The starting design is an 82-residue helical minibinder that rests its first and third helices against a family 2 glycosyl transferase from Bacillaceae.

Target: MLEQVSILIPYKPGHSQRDLNFEWIINFYQSAMPEAELCIGICNDKEFNKSKAVNLAAQQATRNIFVIADGDIVYDPSIIVEAVELLKENAWVVPFSKVINISRMDTNKILRRKPNWPLRVKVKAYQVEKYYKNFAGKLNVITREKFLTAGGFDERFYGWGGEDDAFCYAVNTLCGPFKRINGRKVYHLWHPHIVWKNSLNKEKNLRLLNLYKKANGNKDQIMDLIFSRES

Starting design: MVRRAIRAFRRYLKRVGKAFSEEDRRELEELLEKVIKRKDAYEALLKMIRLFFTYRTGGISPEEFKEQLLEALKELLKEEKR

The two are predicted to dock like this:
Amino acid sequence: MLEQVSILIPYKPGHSQRDLNFEWIINFYQSAMPEAELCIGICNDKEFNKSKAVNLAAQQATRNIFVIADGDIVYDPSIIVEAVELLKENAWVVPFSKVINISRMDTNKILRRKPNWPLRVKVKAYQVEKYYKNFAGKLNVITREKFLTAGGFDERFYGWGGEDDAFCYAVNTLCGPFKRINGRKVYHLWHPHIVWKNSLNKEKNLRLLNLYKKANGNKDQIMDLIFSRES
Amino acid sequence: MVRRAIRAFRRYLKRVGKAFSEEDRRELEELLEKVIKRKDAYEALLKMIRLFFTYRTGGISPEEFKEQLLEALKELLKEEKR
């Protein structure tokens, strides 16, 4: 069914709860989406460089449709089937409109059960909508060709964030806007500590992100940012 | 329309080209000058982005990148009109 799909998962090992979550997530993909190719980009840097990890996963991928998925989300696989169909008429797809943050207790209950869909645990929904409005992170679906046209993820984003938004500006400008699937959800497994450190990475990432914001809709300026990347 | 992108691409080539021979650097510049004068220079730069991605992620060596870049530029110049 999903034989055309490579799942690209950026991941940084070394955190007890995150590693347990990730092991469950890998088994989820193997059980619920066995036709898809699973490609994991391991980050060896001190701080998480999601961009580098995504790009490494993309290099491993052999299929022409990429599902770029954070390593701690679970969802109904049918949203990927729907997203692949929507690629016929859309540049790329964000196949959800809500993020359900799962509690620590419910996460641990899920981890004790067989990885599959549907989840066999009643999940108390907690929705963080205002942080993710117009957001293209956590899960998106894009062709290999369009991923490469945007130059992949910008690896200059380090340790804080902004890389998903920059990728969105680049793809929307060079390839066309994403289509969101309304009424669909992703479930985010709990892990301790979501404290962003600081201040130097945040400042650098925000400065770079602002350049993408200014360049939004301007192909010449987006391409300038892409060619300005290190390595 | 692609002025900034061309300048950025040239700066990138200068950085990567430190590993190239002077002769290869001259050939690249000559070919690039011909490509950027074409009406389809934008499409040519899009193709270069894809090759840049492959090199940047470590999928090919500097020598392979140089060879593929030269080949890509030469192919762009060989179109039907030749």
């Amino acid at each position: 069914m999903l034989e055309q799909v490579s799942i690209l998962i950026p991941y940084k090992p070394g955190h007890s709860q995150r590693d347990l979550n990730f092991e469950w997530i890998i088994n989820f993909y193997q059980s619920a989406m066995p036709e898809a190719e699973l490609c994991i980009g391991i980050c060896n840097d001190k701080e998480f460089n999601k961009s580098k990890a995504v790009n490494l996963a993309a290099q491993q991928a052999t299929r022409n449709i990429f599902v770029i998925a954070d390593g701690d989300i679970v969802y109904d696989p049918s949203i990927i089937v729907e997203a692949v169909e929507l690629l016929k008429e859309n540049a790329w797809v964000v196949p959800f409109s809500k993020v359900i943050n799962i509690s620590r207790m419910d996460t641990n209950k899920i981890l004790r059960r067989k990885p599959n869909w549907p989840l066999r645990v009643k999940v108390k929904a907690y929705q963080v909508e205002k942080y993710y409005k117009n957001f293209a992170g956590k899960l998106n679906v894009i062709t290999r060709e369009k991923f490469l046209t945007a130059g992949g993820f910008d690896e200059r984003f380090y340790g804080w964030g902004g890389e998903d938004d920059a990728f969105c500006y680049a793809v929307n400008t060079l390839c066309g806007p994403f289509k969101r699937i309304n009424g669909r959800k992703v479930y985010h497994l709990w892990h301790p500590h979501i404290v962003w450190k600081n201040s130097l990475n945040k400042e650098k990432n925000l400065r770079l992100l602002n350049l993408y914001k200014k360049a939004n809709g301007n192909k010449d300026q987006i391409m300038d940012l892409i060619f300005s990347r290190e390595s | 329309m692609v002025r900034r992108a061309i300048r950025a691409f040239r700066r990138y080539l200068k950085r990567v080209g430190k590993a190239f021979s002077e002769e290869d650097r001259r050939e690249l510049e000559e070919l690039l000058e011909k490509v950027i004068k074409r009406k389809d220079a934008y499409e040519a730069l899009l193709k270069m982005i894809r090759l840049f991605f492959t090199y940047r992620t470590g999928g090919i060596s500097p020598e392979e990148f140089k060879e593929q870049l030269l080949e890509a530029l030469k192919e762009l110049l060989k179109e039907e009109k030749r």

The binder's first helix runs past the target's Asp220 and Asp224, while hydrophobic side chains from both helices gather around the target's Met223 and Phe227. Farther along the third helix, the binder's Phe53 lies against the target's Asn55, Phe147, Leu148, Gly151 and Gly152. All structures here are computed, and every outcome is a prediction drawn from a modeled interface, with nothing measured. Substitutions and headings always refer to binder residues.

## Step 1: Met48 and Phe52

Both p.Met48Leu and p.Phe52Arg alter the third helix, where Met48 touches the target's Phe227 and Phe52 its Arg229. Predicted affinity rises, making this the running best. Leu48 only grazes the Phe227 ring, but Arg52 now lies against it, and the binder's Thr57 gains a backbone hydrogen bond to target Gln59. Arginine may suit an aromatic neighbor, though either substitution could be responsible.

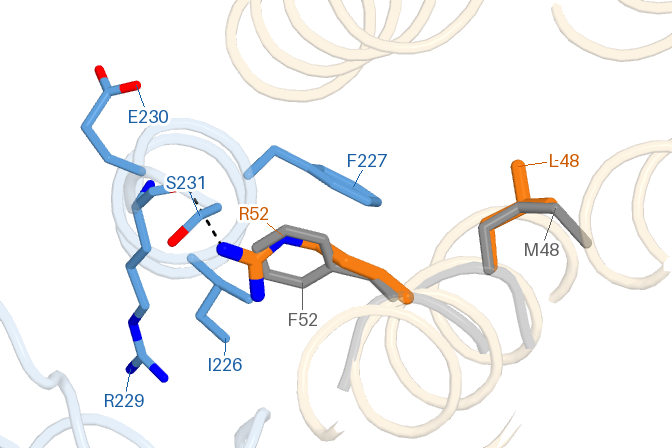
p.Phe52Arg and p.Met48Leu near target Phe227 and Arg229, with old side chains gray, new ones orange and target residues blue. In every panel, a dashed line is a polar contact in that particular model; the text counts only contacts that most of the models share.

## Step 2: Phe9, Tyr42 and Phe53

Next come p.Phe9Leu, p.Tyr42Phe and p.Phe53Tyr. Phe9 touches the target's Phe227, Tyr42 its Lys219 and Met223, and Phe53 the patch around its Phe147. The variant is a far poorer predicted binder. Most contacts survive, and Tyr53 even hydrogen-bonds to the backbone of target Asn55. The hydroxyl may fit awkwardly, or Leu9 may cover less surface, but the contacts do not explain so large a drop.

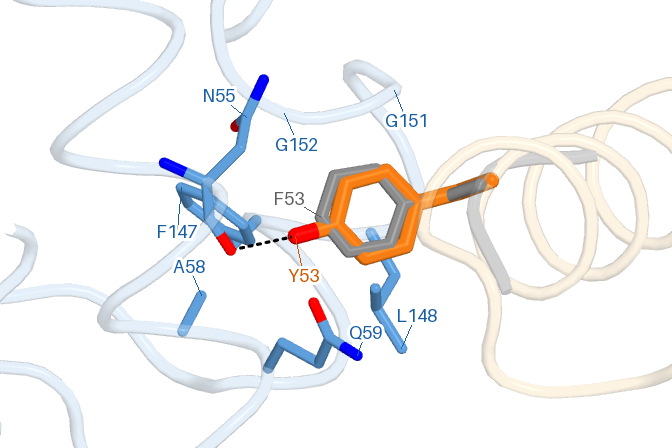
p.Phe53Tyr among target Asn55, Phe147, Leu148 and Gly152.

## Step 3: Arg3 and Tyr42

Here p.Arg3Ala replaces a residue whose backbone bonds to target Asp220, and p.Tyr42Asp removes the ring lying on target Lys219 and Met223. The pair is predicted to improve binding and is carried forward. Ala3 keeps the bond, which needs no particular side chain. Asp42 makes little contact, but its negative charge may complement the nearby lysine.

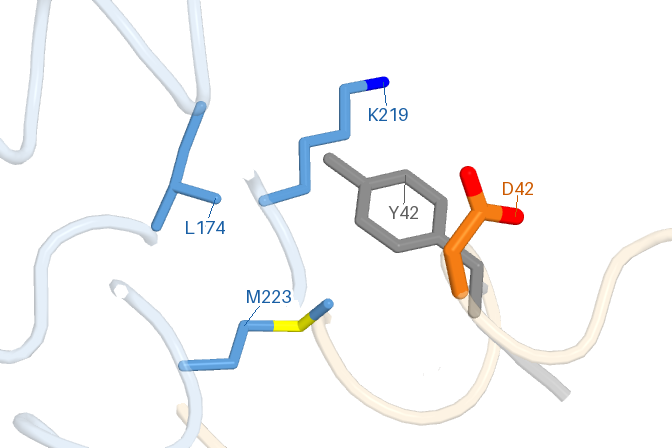
p.Tyr42Asp beside target Leu174, Lys219 and Met223.

## Step 4: Met1, Arg15 and Arg52

This step combines p.Met1Lys, p.Arg15Tyr and p.Arg52Tyr. In the running best, all three touch the target lightly: Met1 at Asp220, and the arginines around Phe227 and Glu230. Predicted affinity falls sharply. Tyr52 hydrogen-bonds to the target backbone at Ile226 and Arg229, but binder Arg11 and Arg56 lose their salt bridges to target Asp224 and Glu155. Removing two arginines from beside an acidic surface may outweigh the new bonds.

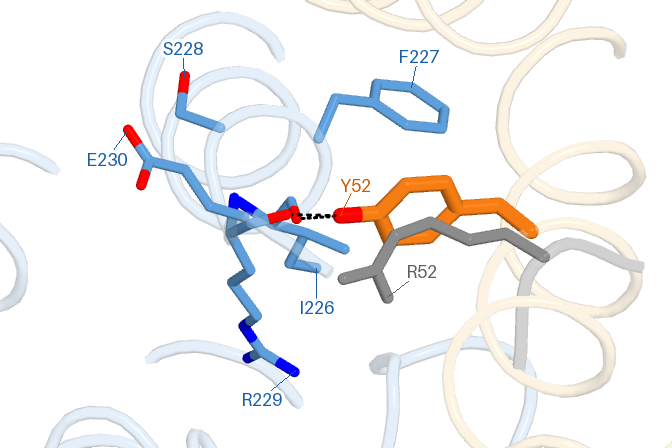
p.Arg52Tyr alongside target residues Ile226 through Glu230.

## Step 5: Tyr12, Leu46 and Phe53

With p.Tyr12Leu, p.Leu46Met and p.Phe53Leu, two aromatic rings go. Tyr12 brushes the target's Phe227, Leu46 meets its Thr149, Leu174 and Met223, and Phe53 covers the Phe147 patch. By the model, the result is much less likely to bind. It has no reliable placement on the target, so lost aromatic packing is only a plausible cause.

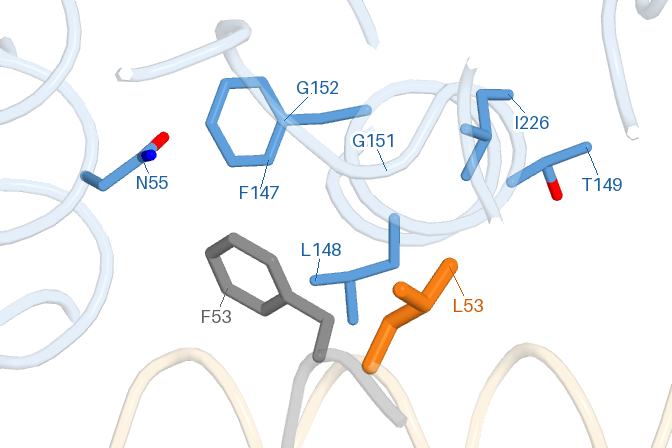
p.Phe53Leu with target Asn55, Phe147 and Leu148.

## Step 6: Thr54 and Arg56

The substitutions are p.Thr54Leu, at a position with no stable target contact, and p.Arg56Lys, at a salt bridge to target Glu155. Predicted affinity increases, and both join the running best. Lys56 pairs with both Glu155 and Glu230 on the target, so its charge seems well placed between the acids. Leu54 stays off the interface but could help by favoring a helix.

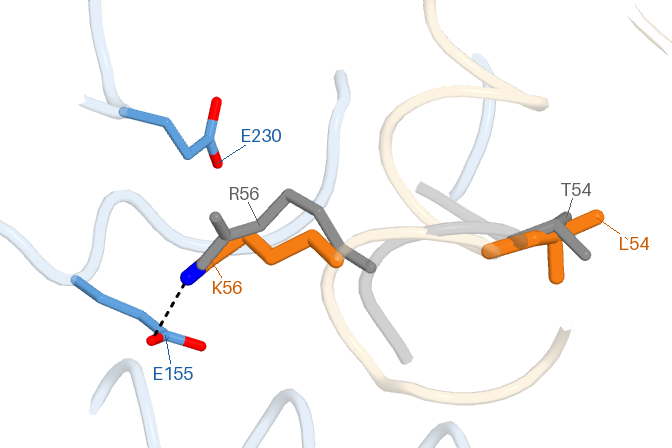
p.Arg56Lys and p.Thr54Leu, with target Glu155 and Glu230.

## Step 7: Tyr12 and Arg50

Tyr12 skims the target's Phe227 and Glu230, and Arg50 leans on its Leu148. Applying p.Tyr12Phe and p.Arg50Ile gives a poorer predicted binder. Ile50 touches target Leu148 and Thr149, yet binder Arg52 loses its salt bridge to target Glu230, and Lys56 its bridge to Glu155. Those losses may cost more than the added packing returns.

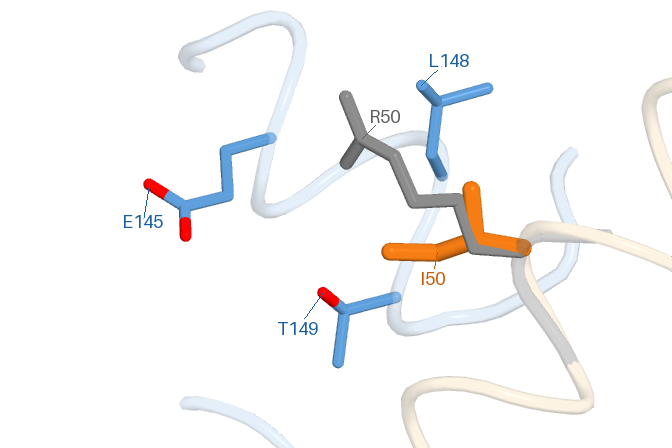
p.Arg50Ile near target Glu145, Leu148 and Thr149.

## Step 8: Arg50 and Phe53

Now p.Arg50Gly and p.Phe53Leu shrink two side chains that share the target's Leu148. Together they are predicted to impair binding severely. Gly50 hardly reaches the target, and Leu53 keeps Phe147 and Leu148 but loses the phenylalanine's contacts with Asn55 and Gly152. Leucine probably covers too little of this patch, and glycine may also loosen the helix.

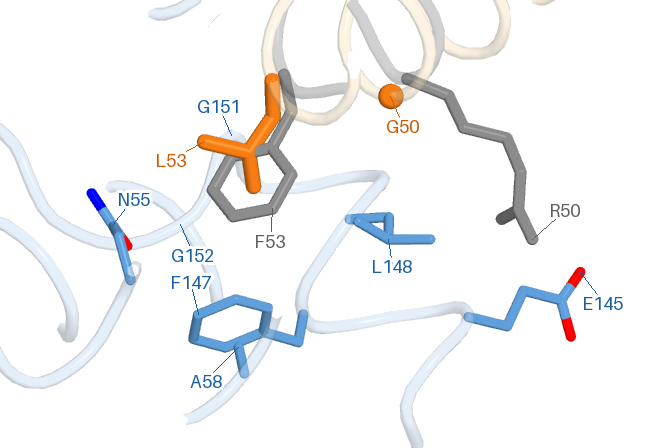
p.Phe53Leu and p.Arg50Gly around target Phe147 and Leu148.

## Step 9: Ala8, Arg50 and Leu51

This variant carries p.Ala8Ser, p.Arg50Ser and p.Leu51Ile. Ala8 sits against target Asp224 and Arg50 against target Leu148, while Leu51 has no lasting partner there. Predicted affinity is essentially unchanged, so the running best stays. Ser8 hydrogen-bonds to Asp224 and Ser50 to the backbone of target Thr149, but binder Arg11 loses its salt bridge to Asp224. Gains and losses may cancel.

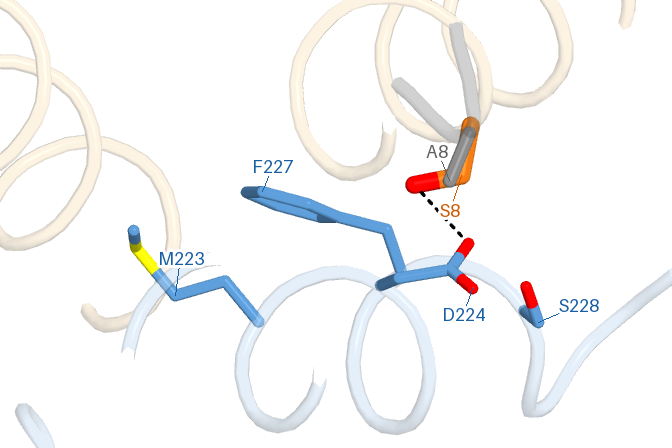
p.Ala8Ser beside target Met223, Asp224 and Phe227.

## Step 10: Ala8 and Phe53

Charges arrive through p.Ala8Arg, next to target Asp224, and p.Phe53Asp, on the target's Phe147 patch. Predicted affinity decreases steeply, and the model finds no convincing arrangement for the complex. A carboxylate is a poor chemical match for phenylalanine and leucine, and arginine may be too large for the alanine's place.

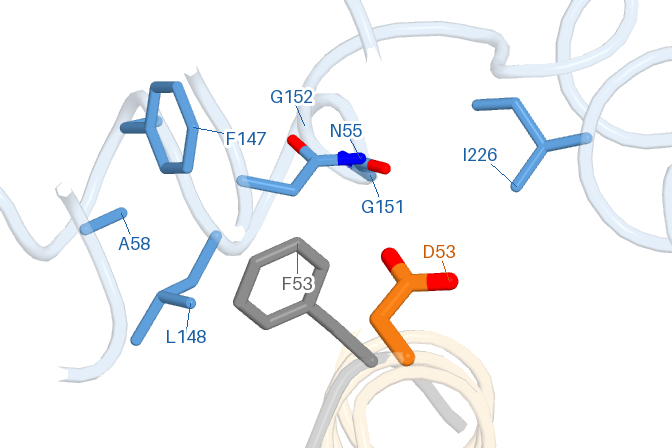
p.Phe53Asp laid onto the earlier design's pose, near target Phe147 and Leu148.

## Step 11: Tyr12 and Leu45

Both p.Tyr12Trp and p.Leu45Trp add bulk. Tyr12 lightly touches the target's Phe227 and Glu230, and Leu45 rests on its Met223 and Phe227. The variant is far less likely to bind, by the model, and cannot be placed with confidence. Tryptophan may crowd the interface or disturb the binder's own helices.

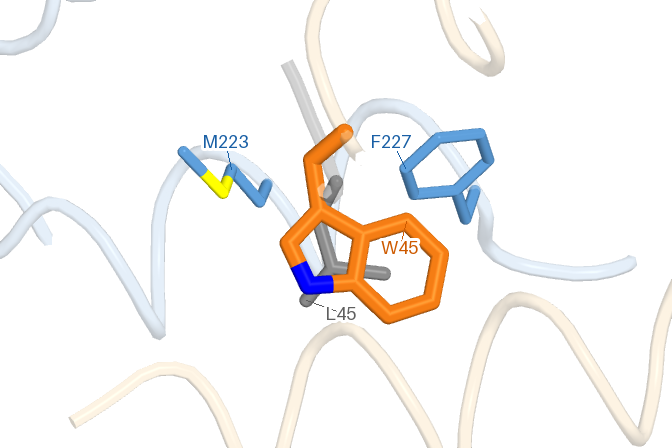
p.Leu45Trp with target Met223 and Phe227.

## Step 12: Met1, Leu46 and Gly59

This step brings p.Met1Ser, p.Leu46Lys and p.Gly59Gln. Met1 brushes the target's Asp220, Leu46 contacts its Thr149, Leu174 and Met223, and Gly59 just reaches its Gln59. The result is a better predicted binder and becomes the running best. Lys46 still lies along Thr149 and Leu174 and adds a hydrogen bond to the Leu174 backbone, despite the like charge of target Lys219 nearby. The binder's new Gln59 rests against the target's Gln59. Lysine's long stem and polar tip may suit this spot, though the credit cannot be divided.

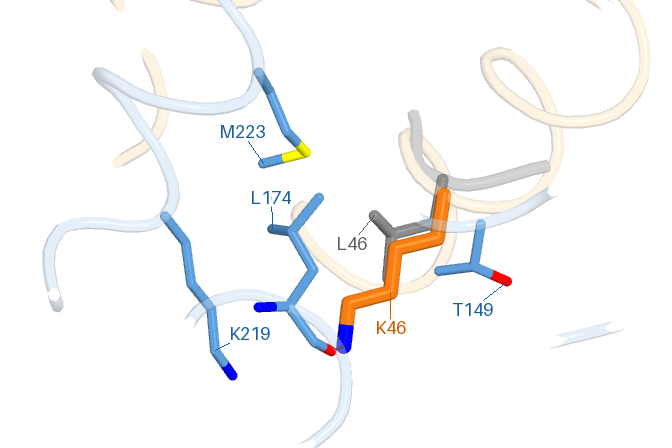
p.Leu46Lys among target Thr149, Leu174, Lys219 and Met223.

## Step 13: Glu23 and Arg50

The pair here is p.Glu23Ser, away from the interface, and p.Arg50Ser. Arg50 now touches target Leu148 and hydrogen-bonds to target Thr149. Predicted affinity holds level, and neither is kept. Ser50 retains only the Leu148 contact, which the binder's Leu54 now shares, perhaps making up the difference.

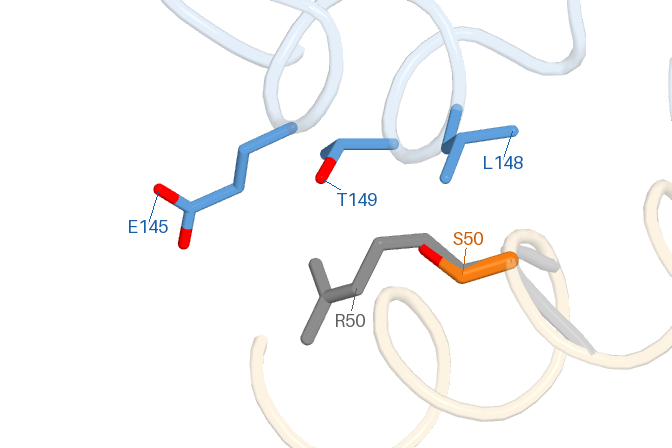
p.Arg50Ser near target Glu145, Leu148 and Thr149.

## Step 14: Lys18 and Leu77

Neither p.Lys18Ala, in a loop, nor p.Leu77Ile, in the fourth helix, replaces a residue in regular contact with the target. The variant is about as likely to bind, by the model, and is set aside. The new residues also stay clear of the target, which probably explains the indifference.

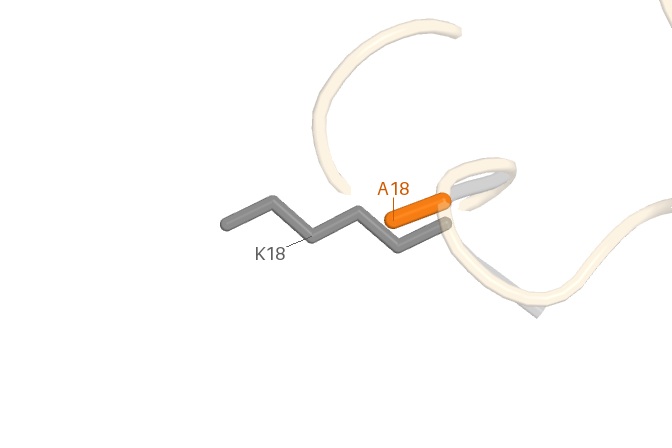
p.Lys18Ala, with no target residue close enough to draw.

## Step 15: Arg50 and Glu80

Once more p.Arg50Ser removes the arginine beside target Leu148 and Thr149, this time with p.Glu80Ala, which lies off the interface. Predicted binding is about the same, and the running best stands. Ser50 and Leu54 again meet Leu148. Three neutral variants containing Ser50 suggest that the arginine is dispensable.

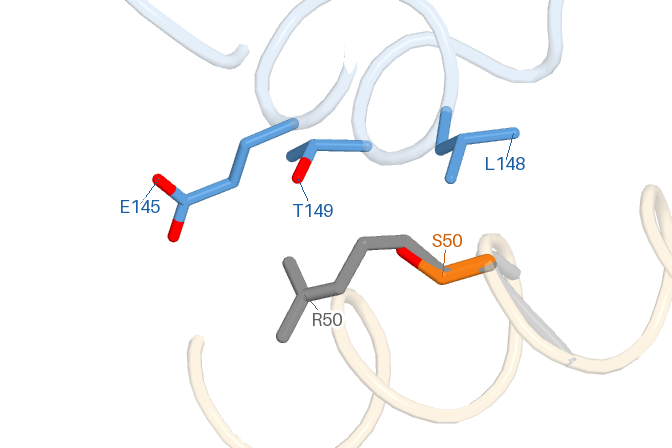
p.Arg50Ser facing target Leu148 and Thr149.

## Step 16: Ala5 and Leu45

Ala5 and Leu45 both touch target Met223, and Ala5 also makes a backbone hydrogen bond to target Asp220. With p.Ala5Lys and p.Leu45Ile, predicted affinity falls a long way. Lys5 forms salt bridges with target Asp220 and Asp224, and Ile45 touches target Met223 and Phe227. However, binder residues 4 and 5 both lose their backbone bonds to Asp220. The longer side chain may push the start of the helix out of position.

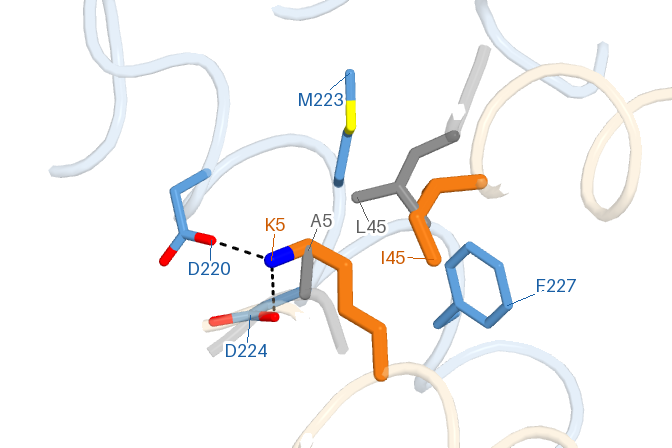
p.Ala5Lys and p.Leu45Ile by target Asp220, Met223, Asp224 and Phe227.

## Step 17: Arg4 and Lys56

In p.Arg4Phe and p.Lys56Tyr, rings replace positive charges. Arg4 bonds to the target's Asp220 and Asp224, and Lys56 bridges its Glu155 and Glu230. The change is predicted to impair binding greatly. The binder shifts, with Phe4 against target Lys219, Asp220 and Met223, and Tyr56 hydrogen-bonded to the Glu155 backbone. These contacts apparently cannot replace the salt bridges lost at both ends of the interface.

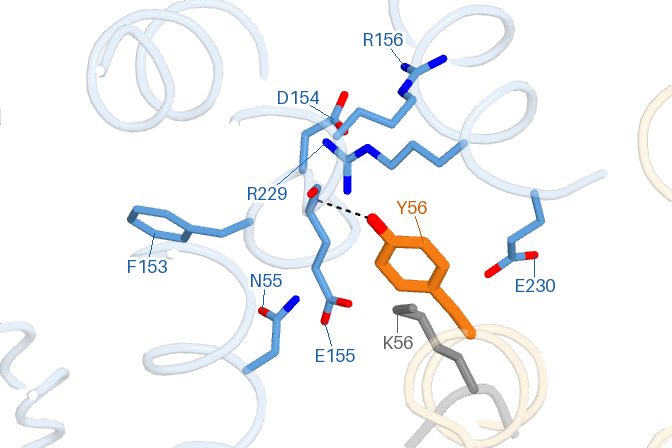
p.Lys56Tyr near target Glu155, Arg229 and Glu230.

## What the target wants

The overall best is the design from step 12, which carries the substitutions of steps 1, 3, 6 and 12. It is a far better predicted binder than the start, with a confidently modeled interface.

Final design: SVARAIRAFRRYLKRVGKAFSEEDRRELEELLEKVIKRKDADEALKKLIRLRFLYKTGQISPEEFKEQLLEALKELLKEEKR

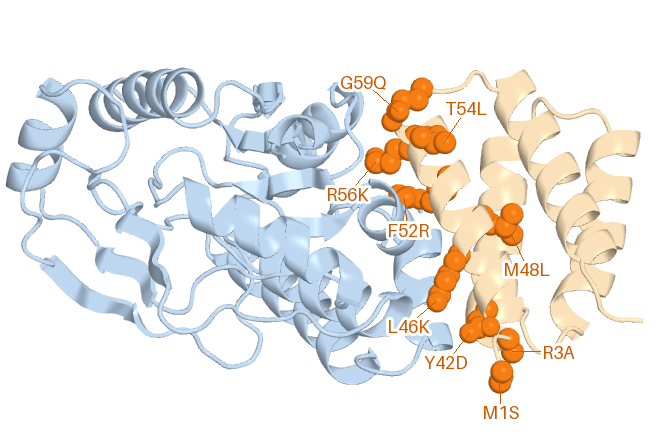
The final complex, with the target pale blue, the binder pale orange and side chains that differ from the start as orange spheres.

Because substitutions always come in groups, advice on any one position is an inference. The predictions favor a hydrophobic center, with binder Phe9, Leu45, Leu48 and Ile49 around the target's Met223 and Phe227. They also favor Phe53 on the Phe147 and Leu148 patch, since every variant replacing it fares much worse.

Around that center, they favor complementary charges: binder Arg4 and Arg11 at target Asp224, Arg52 at Glu230, Lys56 between Glu155 and Glu230, and Asp42 at Lys219. Lys46 offers both packing and a backbone bond at target Leu174. Small residues suit binder positions 5 and 8, where the first helix passes close to the target's aspartates, and position 50 accepts either arginine or serine.

The predictions argue against replacing Tyr12 or Leu45, lengthening the side chains at 5 and 8, and trading the positive charges near target acids for aromatic rings.